# Nanobody mutations at a hydrophobic loop of a Pseudomonas YodC family protein

This site on a YodC family protein from Pseudomonas poses a problem of mixed chemistry. A loop bearing valine, leucine and phenylalanine adjoins aromatic residues on nearby strands, with lysine, glutamine and arginine close by. A binder, here a nanobody, has to cover the oily surface while accommodating its polar and charged neighbors. All structures and changes in binding described here come from computation rather than experiment.

Target sequence: MRNILKGDVVRLKSGGPLMTVGNLKDQRAVLGFSASTFAFCQWFENEQLMERWFDSAALQPADHDTQETPRL

Starting nanobody: QVQLQESGGGLVQAGGSLRLTCALSERIDDNFVLGWFRQPPGKEREFVASLRVLIGLTHYTDSVKGRFTISRDNAENTLYLQMNSLKTEDTAVYYCAAVKYSDDDSLDLKIYWGQGTQVTVSS

Folding the sequences together gives this model.
Amino acid sequence: MRNILKGDVVRLKSGGPLMTVGNLKDQRAVLGFSASTFAFCQWFENEQLMERWFDSAALQPADHDTQETPRL
Amino acid sequence: QVQLQESGGGLVQAGGSLRLTCALSERIDDNFVLGWFRQPPGKEREFVASLRVLIGLTHYTDSVKGRFTISRDNAENTLYLQMNSLKTEDTAVYYCAAVKYSDDDSLDLKIYWGQGTQVTVSS
């Protein structure tokens, strides 16, 4: 249901800064890990560029917080 | 083609420690998932621990949590298993394993295995 794409603005579901998705990578299930999509996220912290891979399951789109009415 | 070679096995008293080493034939990068399995006497090979290099995530079978630690050294192309508080039921042949993802999803994933190293825990 959640589709995170290159160029999207996201944040961790637990909170934290907004991040831009710069790349995506899928990895199939293997060696005790389930299949997942990973996002390479970029953000600034005190004018320093931060970059890291995250499991996309831990991310939410930035527009998630701006939904004002029920959808249907 | 990834080649793997285990070392560090041996005989150890219960309560002791060993560190297993797995040398890989190439540099460990973000496309690897690495793991340790073991085959106890008369039993089938079973999962012990794994490491998803991309995000540094580890996973352990319940019987080794808190006693075993999987780690790697990218500069040395090496996977480790630190085994503490060893029990007689940890006696097994230990195998390292690797999977390397590629950009071409049409290729089957292949699990590369080492030859195994014997760990024997005596009481």

Residues are numbered sequentially along each chain, without an antibody numbering scheme. Each round mutates the current lead, initially the starting nanobody, whose binding loops are CDR1, CDR2 and CDR3.

## The polar edge and the aromatic patch

Round 1 changes tyrosine 101 to arginine in CDR3, and the variant's predicted interaction with the target is greatly weakened. The tyrosine lies against target Gln27, Arg28 and Val30 and hydrogen-bonds to the Arg28 backbone. The variant has no reliable placement, so the cause is uncertain, though repulsion from Arg28 is plausible.

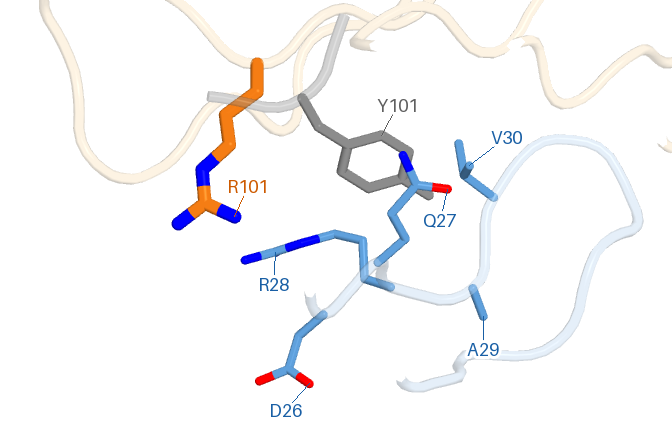
Tyrosine 101 to arginine near target Gln27, Arg28 and Val30, with the old side chain gray, the new one orange and target residues blue. Here and below, any dashes link polar atoms that lie close in one sampled model; a bond that most other predictions lack is treated as absent in the text.

Round 2 changes leucine 54 to valine in CDR2. Judged against the current lead, the predicted hold is neither firmer nor looser. Valine keeps the aromatic patch of target Phe38 and Trp53 but no longer reaches Lys25. New hydrogen bonds from binder Asp30 to target Gln27 and Trp53 may compensate.

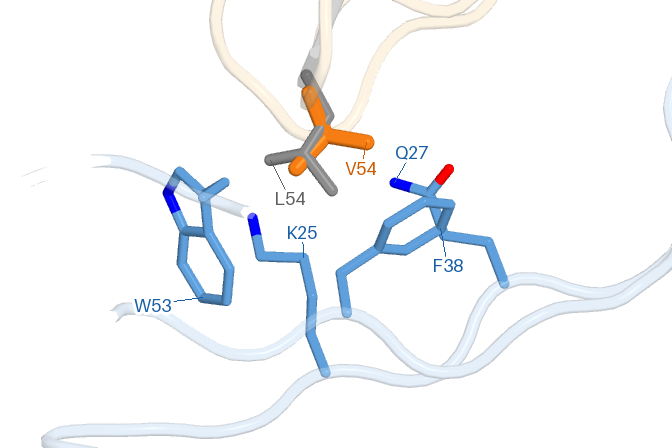
Leucine 54 to valine, with target Lys25, Gln27, Phe38 and Trp53.

In round 3, due to the mutation of arginine 52 to leucine in CDR2, the modelled interaction is undermined. Both side chains rest on target Phe33 and Phe38, but only arginine hydrogen-bonds to Gln27 and the Ser34 backbone. Hydrophobic contact alone appears insufficient here.

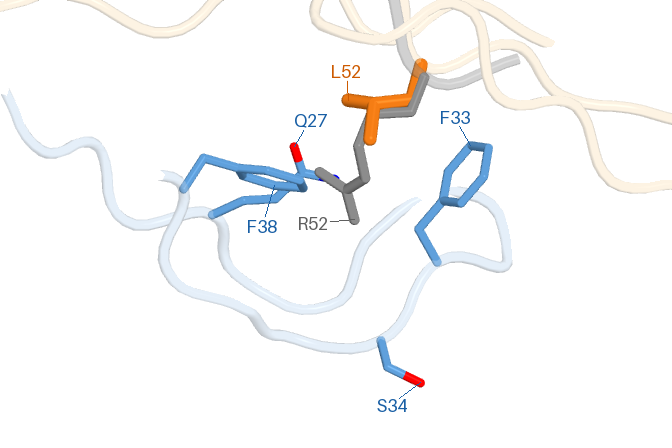
Arginine 52 to leucine, with target Gln27, Phe33, Ser34 and Phe38.

Round 4 changes leucine 107 to isoleucine in CDR3, and the complex is predicted to stay intact as before. Either residue hydrogen-bonds to target Arg28 through its backbone, which probably makes the side chain's shape unimportant.

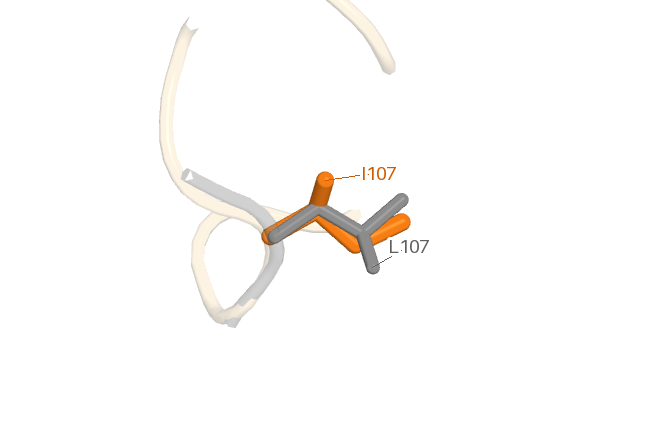
Leucine 107 to isoleucine, with no target residue near enough to draw.

Round 5 combines histidine 59 to tyrosine in CDR2 with tyrosine 101 to leucine and leucine 107 to isoleucine in CDR3. The predicted interaction is preserved. Tyr59 adds target Gly32 to the existing Phe33 contact, and Ile107 keeps its backbone bond. Leu101 retains only target Gln27, while binder Asp105 gains a backbone bond to Arg28. Gains and losses may cancel, and the current lead remains unchanged.

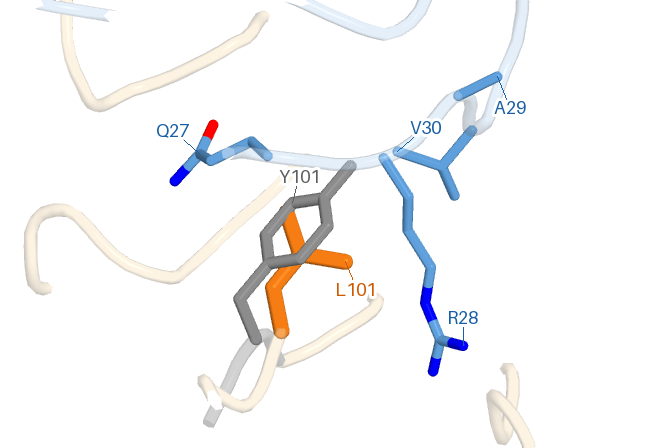
Tyrosine 101 to leucine, with target Gln27, Arg28, Ala29 and Val30.

Round 6 combines leucine 34 to valine in CDR1, arginine 52 to methionine in CDR2 and leucine 109 to phenylalanine in CDR3. Against the current lead, the predicted hold is looser. Originally, Leu34 grazes target Leu31 and Leu109 rests on Arg28. Methionine cannot reproduce the hydrogen bonding of Arg52, but with simultaneous mutations and no trustworthy bound structure, the loss cannot be assigned.

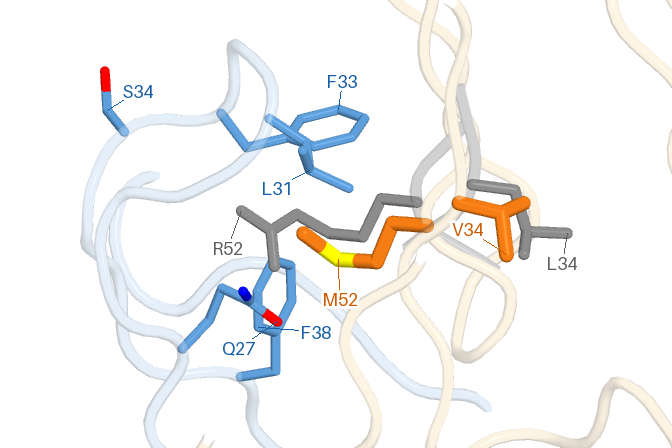
Arginine 52 to methionine and leucine 34 to valine, with target Gln27, Leu31, Phe33, Ser34 and Phe38.

## The hydrophobic loop and its flanks

In round 7, due to valine 99 to phenylalanine in CDR3, the predicted interaction is reinforced. Valine touches target Val30 and Leu31, whereas the ring spans Arg28 and Val30, and binder Ile111 also reaches Val30. Fuller coverage of the loop seems to outweigh the contacts that binder Leu107 and Leu109 lose with Arg28. This variant becomes the current lead.

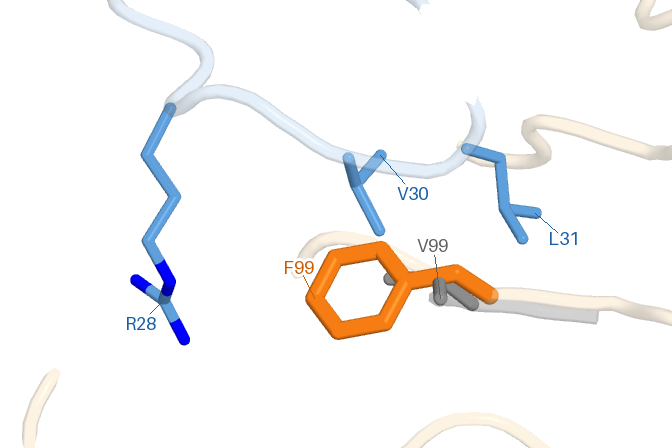
Valine 99 to phenylalanine, with target Arg28, Val30 and Leu31.

Round 8 changes leucine 54 to methionine, and the modelled complex holds about as well as before. The flexible side chain keeps target Lys25, Phe38 and Trp53 and adds Gln27, an extra contact that brings no evident benefit.

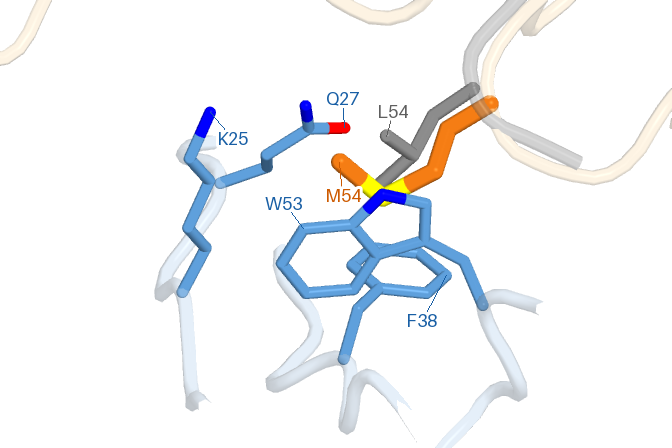
Leucine 54 to methionine, with target Lys25, Gln27, Phe38 and Trp53.

Round 9 changes alanine 98 to methionine at the base of CDR3, and the predicted interaction is weakened. Alanine only brushes target Leu31, and methionine finds no stable partner. Binder Ala97 and Ile111 lose their contacts with the loop, although Phe47 and Phe99 gain Leu31. The added bulk may disturb neighboring packing.

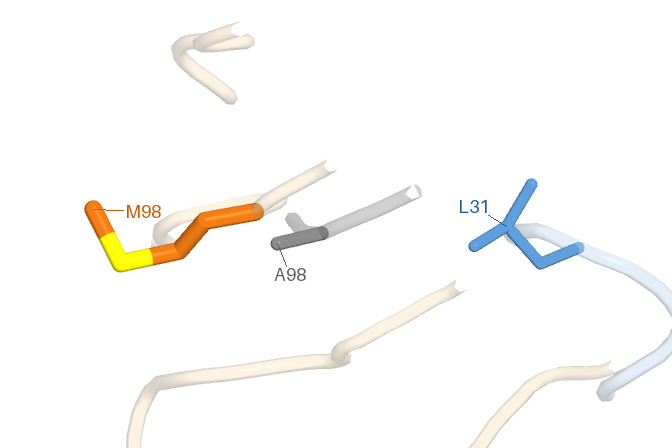
Alanine 98 to methionine, beside target Leu31.

Round 10 changes phenylalanine 99 to asparagine. Judged against the current lead, the computed hold is looser. Asparagine keeps target Val30 but loses Arg28, as does binder Tyr101. A new salt bridge from binder Asp108 to Arg28 does not make up the difference, suggesting that a small polar group covers this surface poorly.

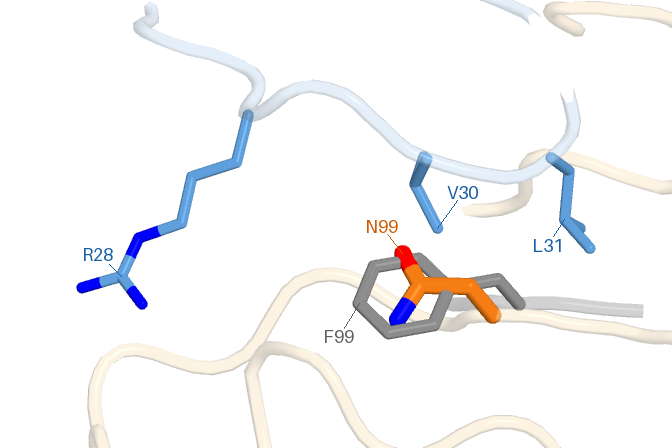
Phenylalanine 99 to asparagine, with target Arg28, Val30 and Leu31.

In round 11, due to tyrosine 101 to histidine, the modelled interaction is reinforced. The smaller ring keeps target Gln27 and the hydrogen bond to the Arg28 backbone, but stops packing against Arg28 and Val30. Binder Leu54 gains Gln27. These contacts do not readily explain the improvement. His101 joins Phe99 in the current lead.

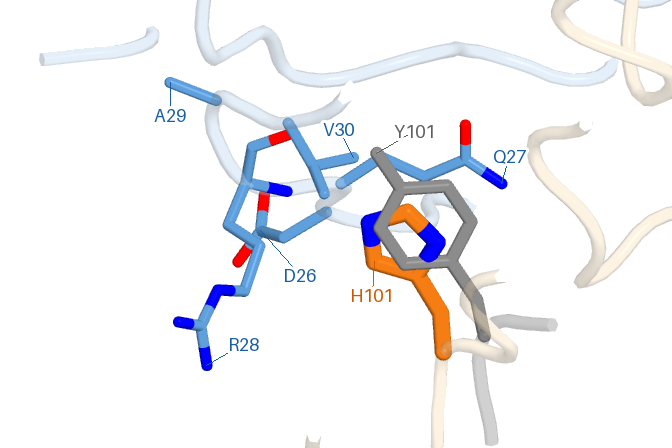
Tyrosine 101 to histidine, with target Gln27, Arg28 and Val30.

Round 12 combines arginine 52 to leucine, phenylalanine 99 to valine and, in CDR3, isoleucine 111 to threonine. Owing to these mutations, the predicted complex weakens sharply. Leu52 again forfeits the arginine's hydrogen bonds, Val99 trades target Arg28 for Leu31, and Thr111 loses steady contact with Val30 and Leu31. Rounds 3 and 7 suggest that the first two both cost something, but the share due to threonine is unknown.

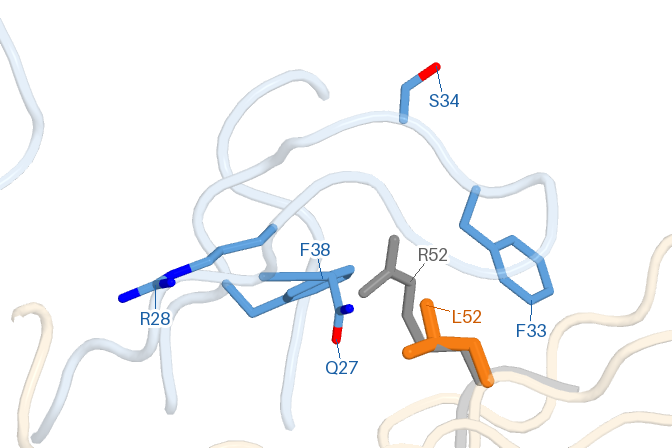
Arginine 52 to leucine, with target Gln27, Arg28, Phe33, Ser34 and Phe38.

## The strand surface around Gln27, Phe38 and Trp53

Round 13 changes arginine 52 to glutamate, and the predicted interaction is greatly weakened. Glutamate still lies against target Phe33 and Phe38, but the bonds to Gln27 and Ser34 disappear, along with the bond from binder His101 to Arg28. A carboxylate cannot donate hydrogen bonds as arginine does, and is probably costly to bury beside aromatic rings.

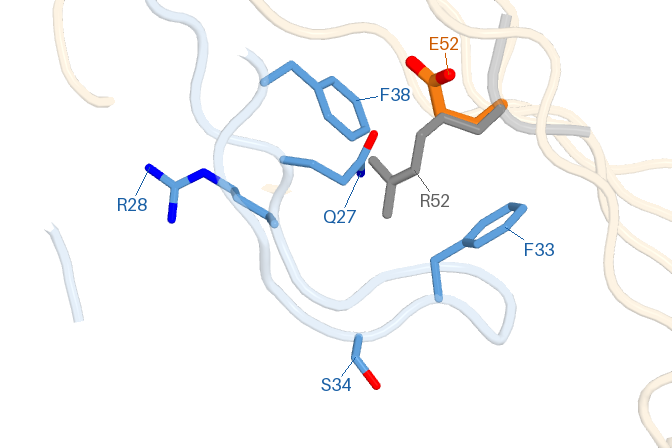
Arginine 52 to glutamate, with target Gln27, Arg28, Phe33, Ser34 and Phe38.

Round 14 changes leucine 54 to isoleucine. Compared with the current lead, the predicted hold is firmer. Isoleucine keeps target Lys25, Phe38 and Trp53 and releases Gln27, while binder Asp30 gains a hydrogen bond to Trp53. That bond also appears with valine, without benefit, so isoleucine may succeed by pairing valine's branching with enough length to reach Lys25. Ile54 is carried forward.

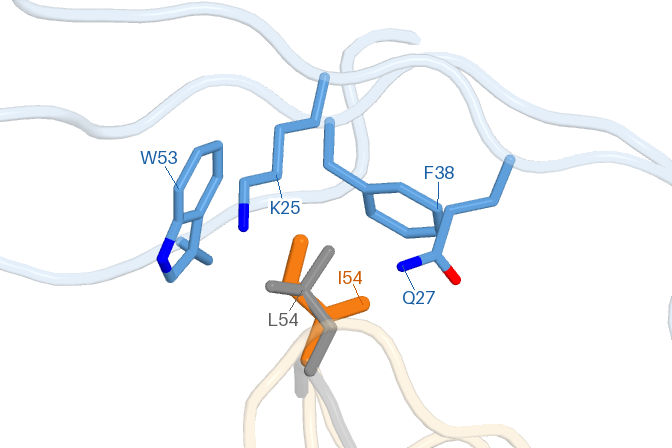
Leucine 54 to isoleucine, with target Lys25, Gln27, Phe38 and Trp53.

Round 15 combines aspartate 30 to histidine in CDR1 with histidine 101 to phenylalanine and leucine 109 to tyrosine in CDR3. Due to this combination, the modelled interaction is reinforced. His30 keeps the backbone bond to target Gln27 and packs against Trp53 instead of hydrogen-bonding to it. Phe101 gives up the bond to the Arg28 backbone but covers Gln27, Arg28 and Val30, and Tyr109 extends from Arg28 to Val30. Binder Ser102 adds a backbone bond to Lys25. Broader ring packing is a plausible cause, though no mutation can be credited alone. All three enter the current lead.

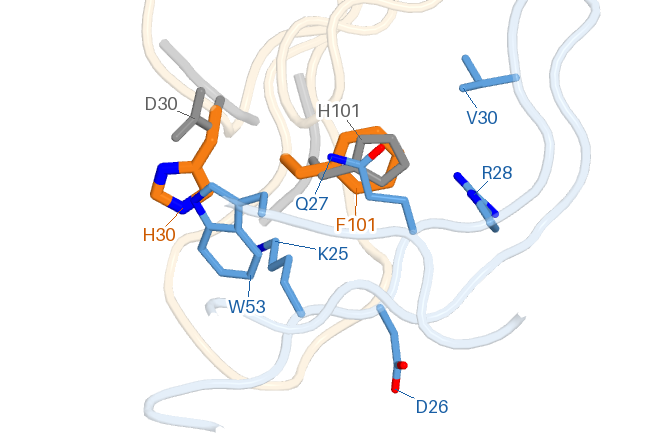
Histidine 101 to phenylalanine and aspartate 30 to histidine, with target Lys25, Gln27, Arg28, Val30 and Trp53.

Round 16 combines arginine 52 to proline and histidine 59 to tyrosine in CDR2 with aspartate 103 to proline in CDR3. Owing to these mutations, the predicted complex weakens substantially. The nanobody shifts, and Pro52 replaces none of the arginine's contacts. Tyr59 keeps target Phe33 and bonds to Asp55, while position 103 stays marginal. Binder His30 and Asn31 lose their bonds to target Gln27 and Lys25. Loss of Arg52 is a likely contributor, although it is not isolated here.

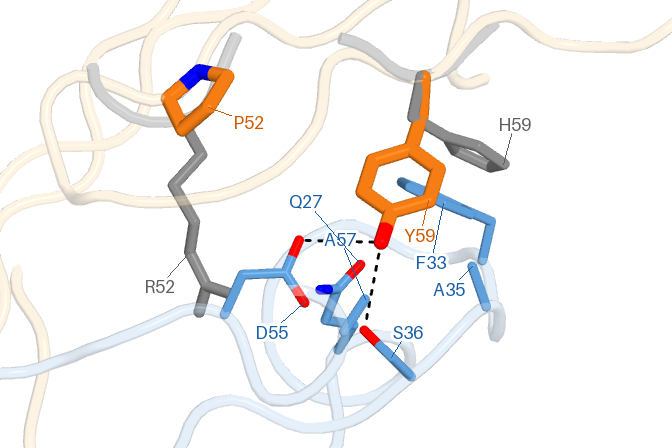
Histidine 59 to tyrosine and arginine 52 to proline, with the old binder overlaid on the new pose near target Gln27, Phe33 and Asp55.

## The loop around Val30 and Leu31

Round 17 changes phenylalanine 99 to arginine, and the predicted interaction is greatly weakened. In the current lead, the ring sits on target Val30 and Leu31. Arginine contacts Gln27, Val30 and Phe33 and bonds to the Arg28 backbone, but the nanobody moves, breaking the CDR1 bonds to Gln27 and Lys25. As with asparagine, polarity seems ill suited to this position.

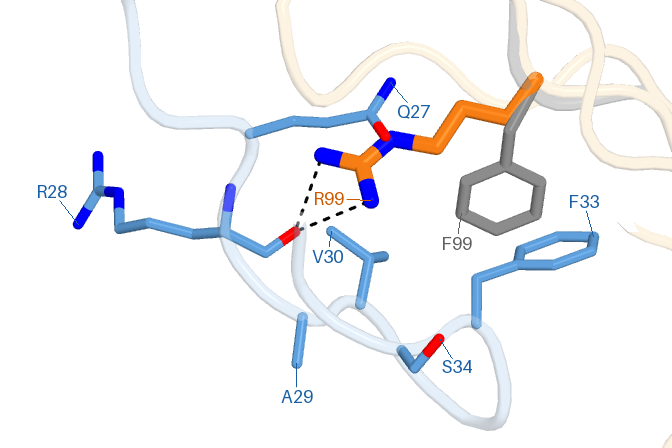
Phenylalanine 99 to arginine, with the old binder overlaid on the new pose near target Gln27, Arg28, Val30 and Phe33.

Round 18 changes glycine 35 to tryptophan in CDR1. Judged against the current lead, the expected hold is looser. Glycine scarcely meets target Leu31, whereas tryptophan presses against Val30 and Leu31 and bonds to the Leu31 backbone. However, binder Ser50 loses its own bond there, and both Ser50 and Val33 lose their packing on Leu31. The ring appears to displace existing contacts.

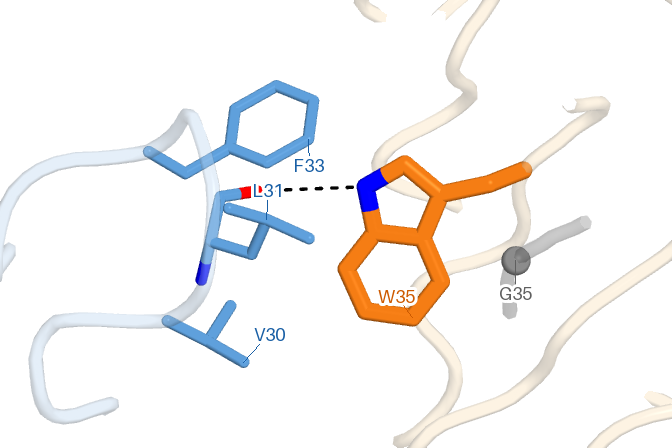
Glycine 35 to tryptophan, with target Val30, Leu31 and Phe33.

## What the predictions favor at this site

The best design is the round 15 variant, which differs from the start by His30, Ile54, Phe99, Phe101 and Tyr109. It is predicted to bind far better, and its interface is modelled with confidence.

Final nanobody: QVQLQESGGGLVQAGGSLRLTCALSERIDHNFVLGWFRQPPGKEREFVASLRVIIGLTHYTDSVKGRFTISRDNAENTLYLQMNSLKTEDTAVYYCAAFKFSDDDSLDYKIYWGQGTQVTVSS

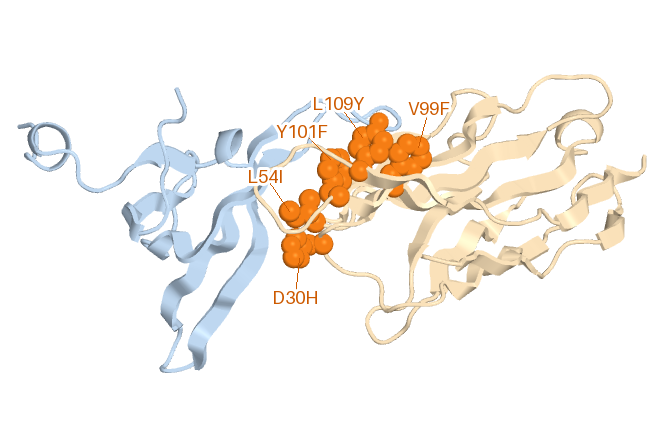
The final complex, with the target pale blue, the binder pale orange and side chains that differ from the start as orange spheres.

The predictions favor hydrophobic coverage of the target loop. Phenylalanine at binder position 99 covers Val30 and Leu31, supported by Val33 and framework Phe37. Uncharged rings at positions 101 and 109 suit the Arg28 and Val30 surface, although the evidence for Phe101 and Tyr109 is joint with His30. The aromatic patch at target Phe38 and Trp53 suits aliphatic side chains, with isoleucine preferred at binder position 54 beside Ile55.

Polar groups are favored where they find partners. Binder Arg52 lies on target Phe33 and Phe38 while bonding to Gln27 and the backbone of Arg28 and Ser34, and every variant lacking it fares worse. Binder Ser50 bonds to the Leu31 backbone, and His30, Asn31 and Ser102 secure the edge at Gln27 and Lys25.

The predictions argue against replacing binder Arg52, placing polar or charged side chains at position 99, introducing arginine at 101, or adding bulk at 35 and 98, where new side chains appear to disrupt the packing around target Leu31.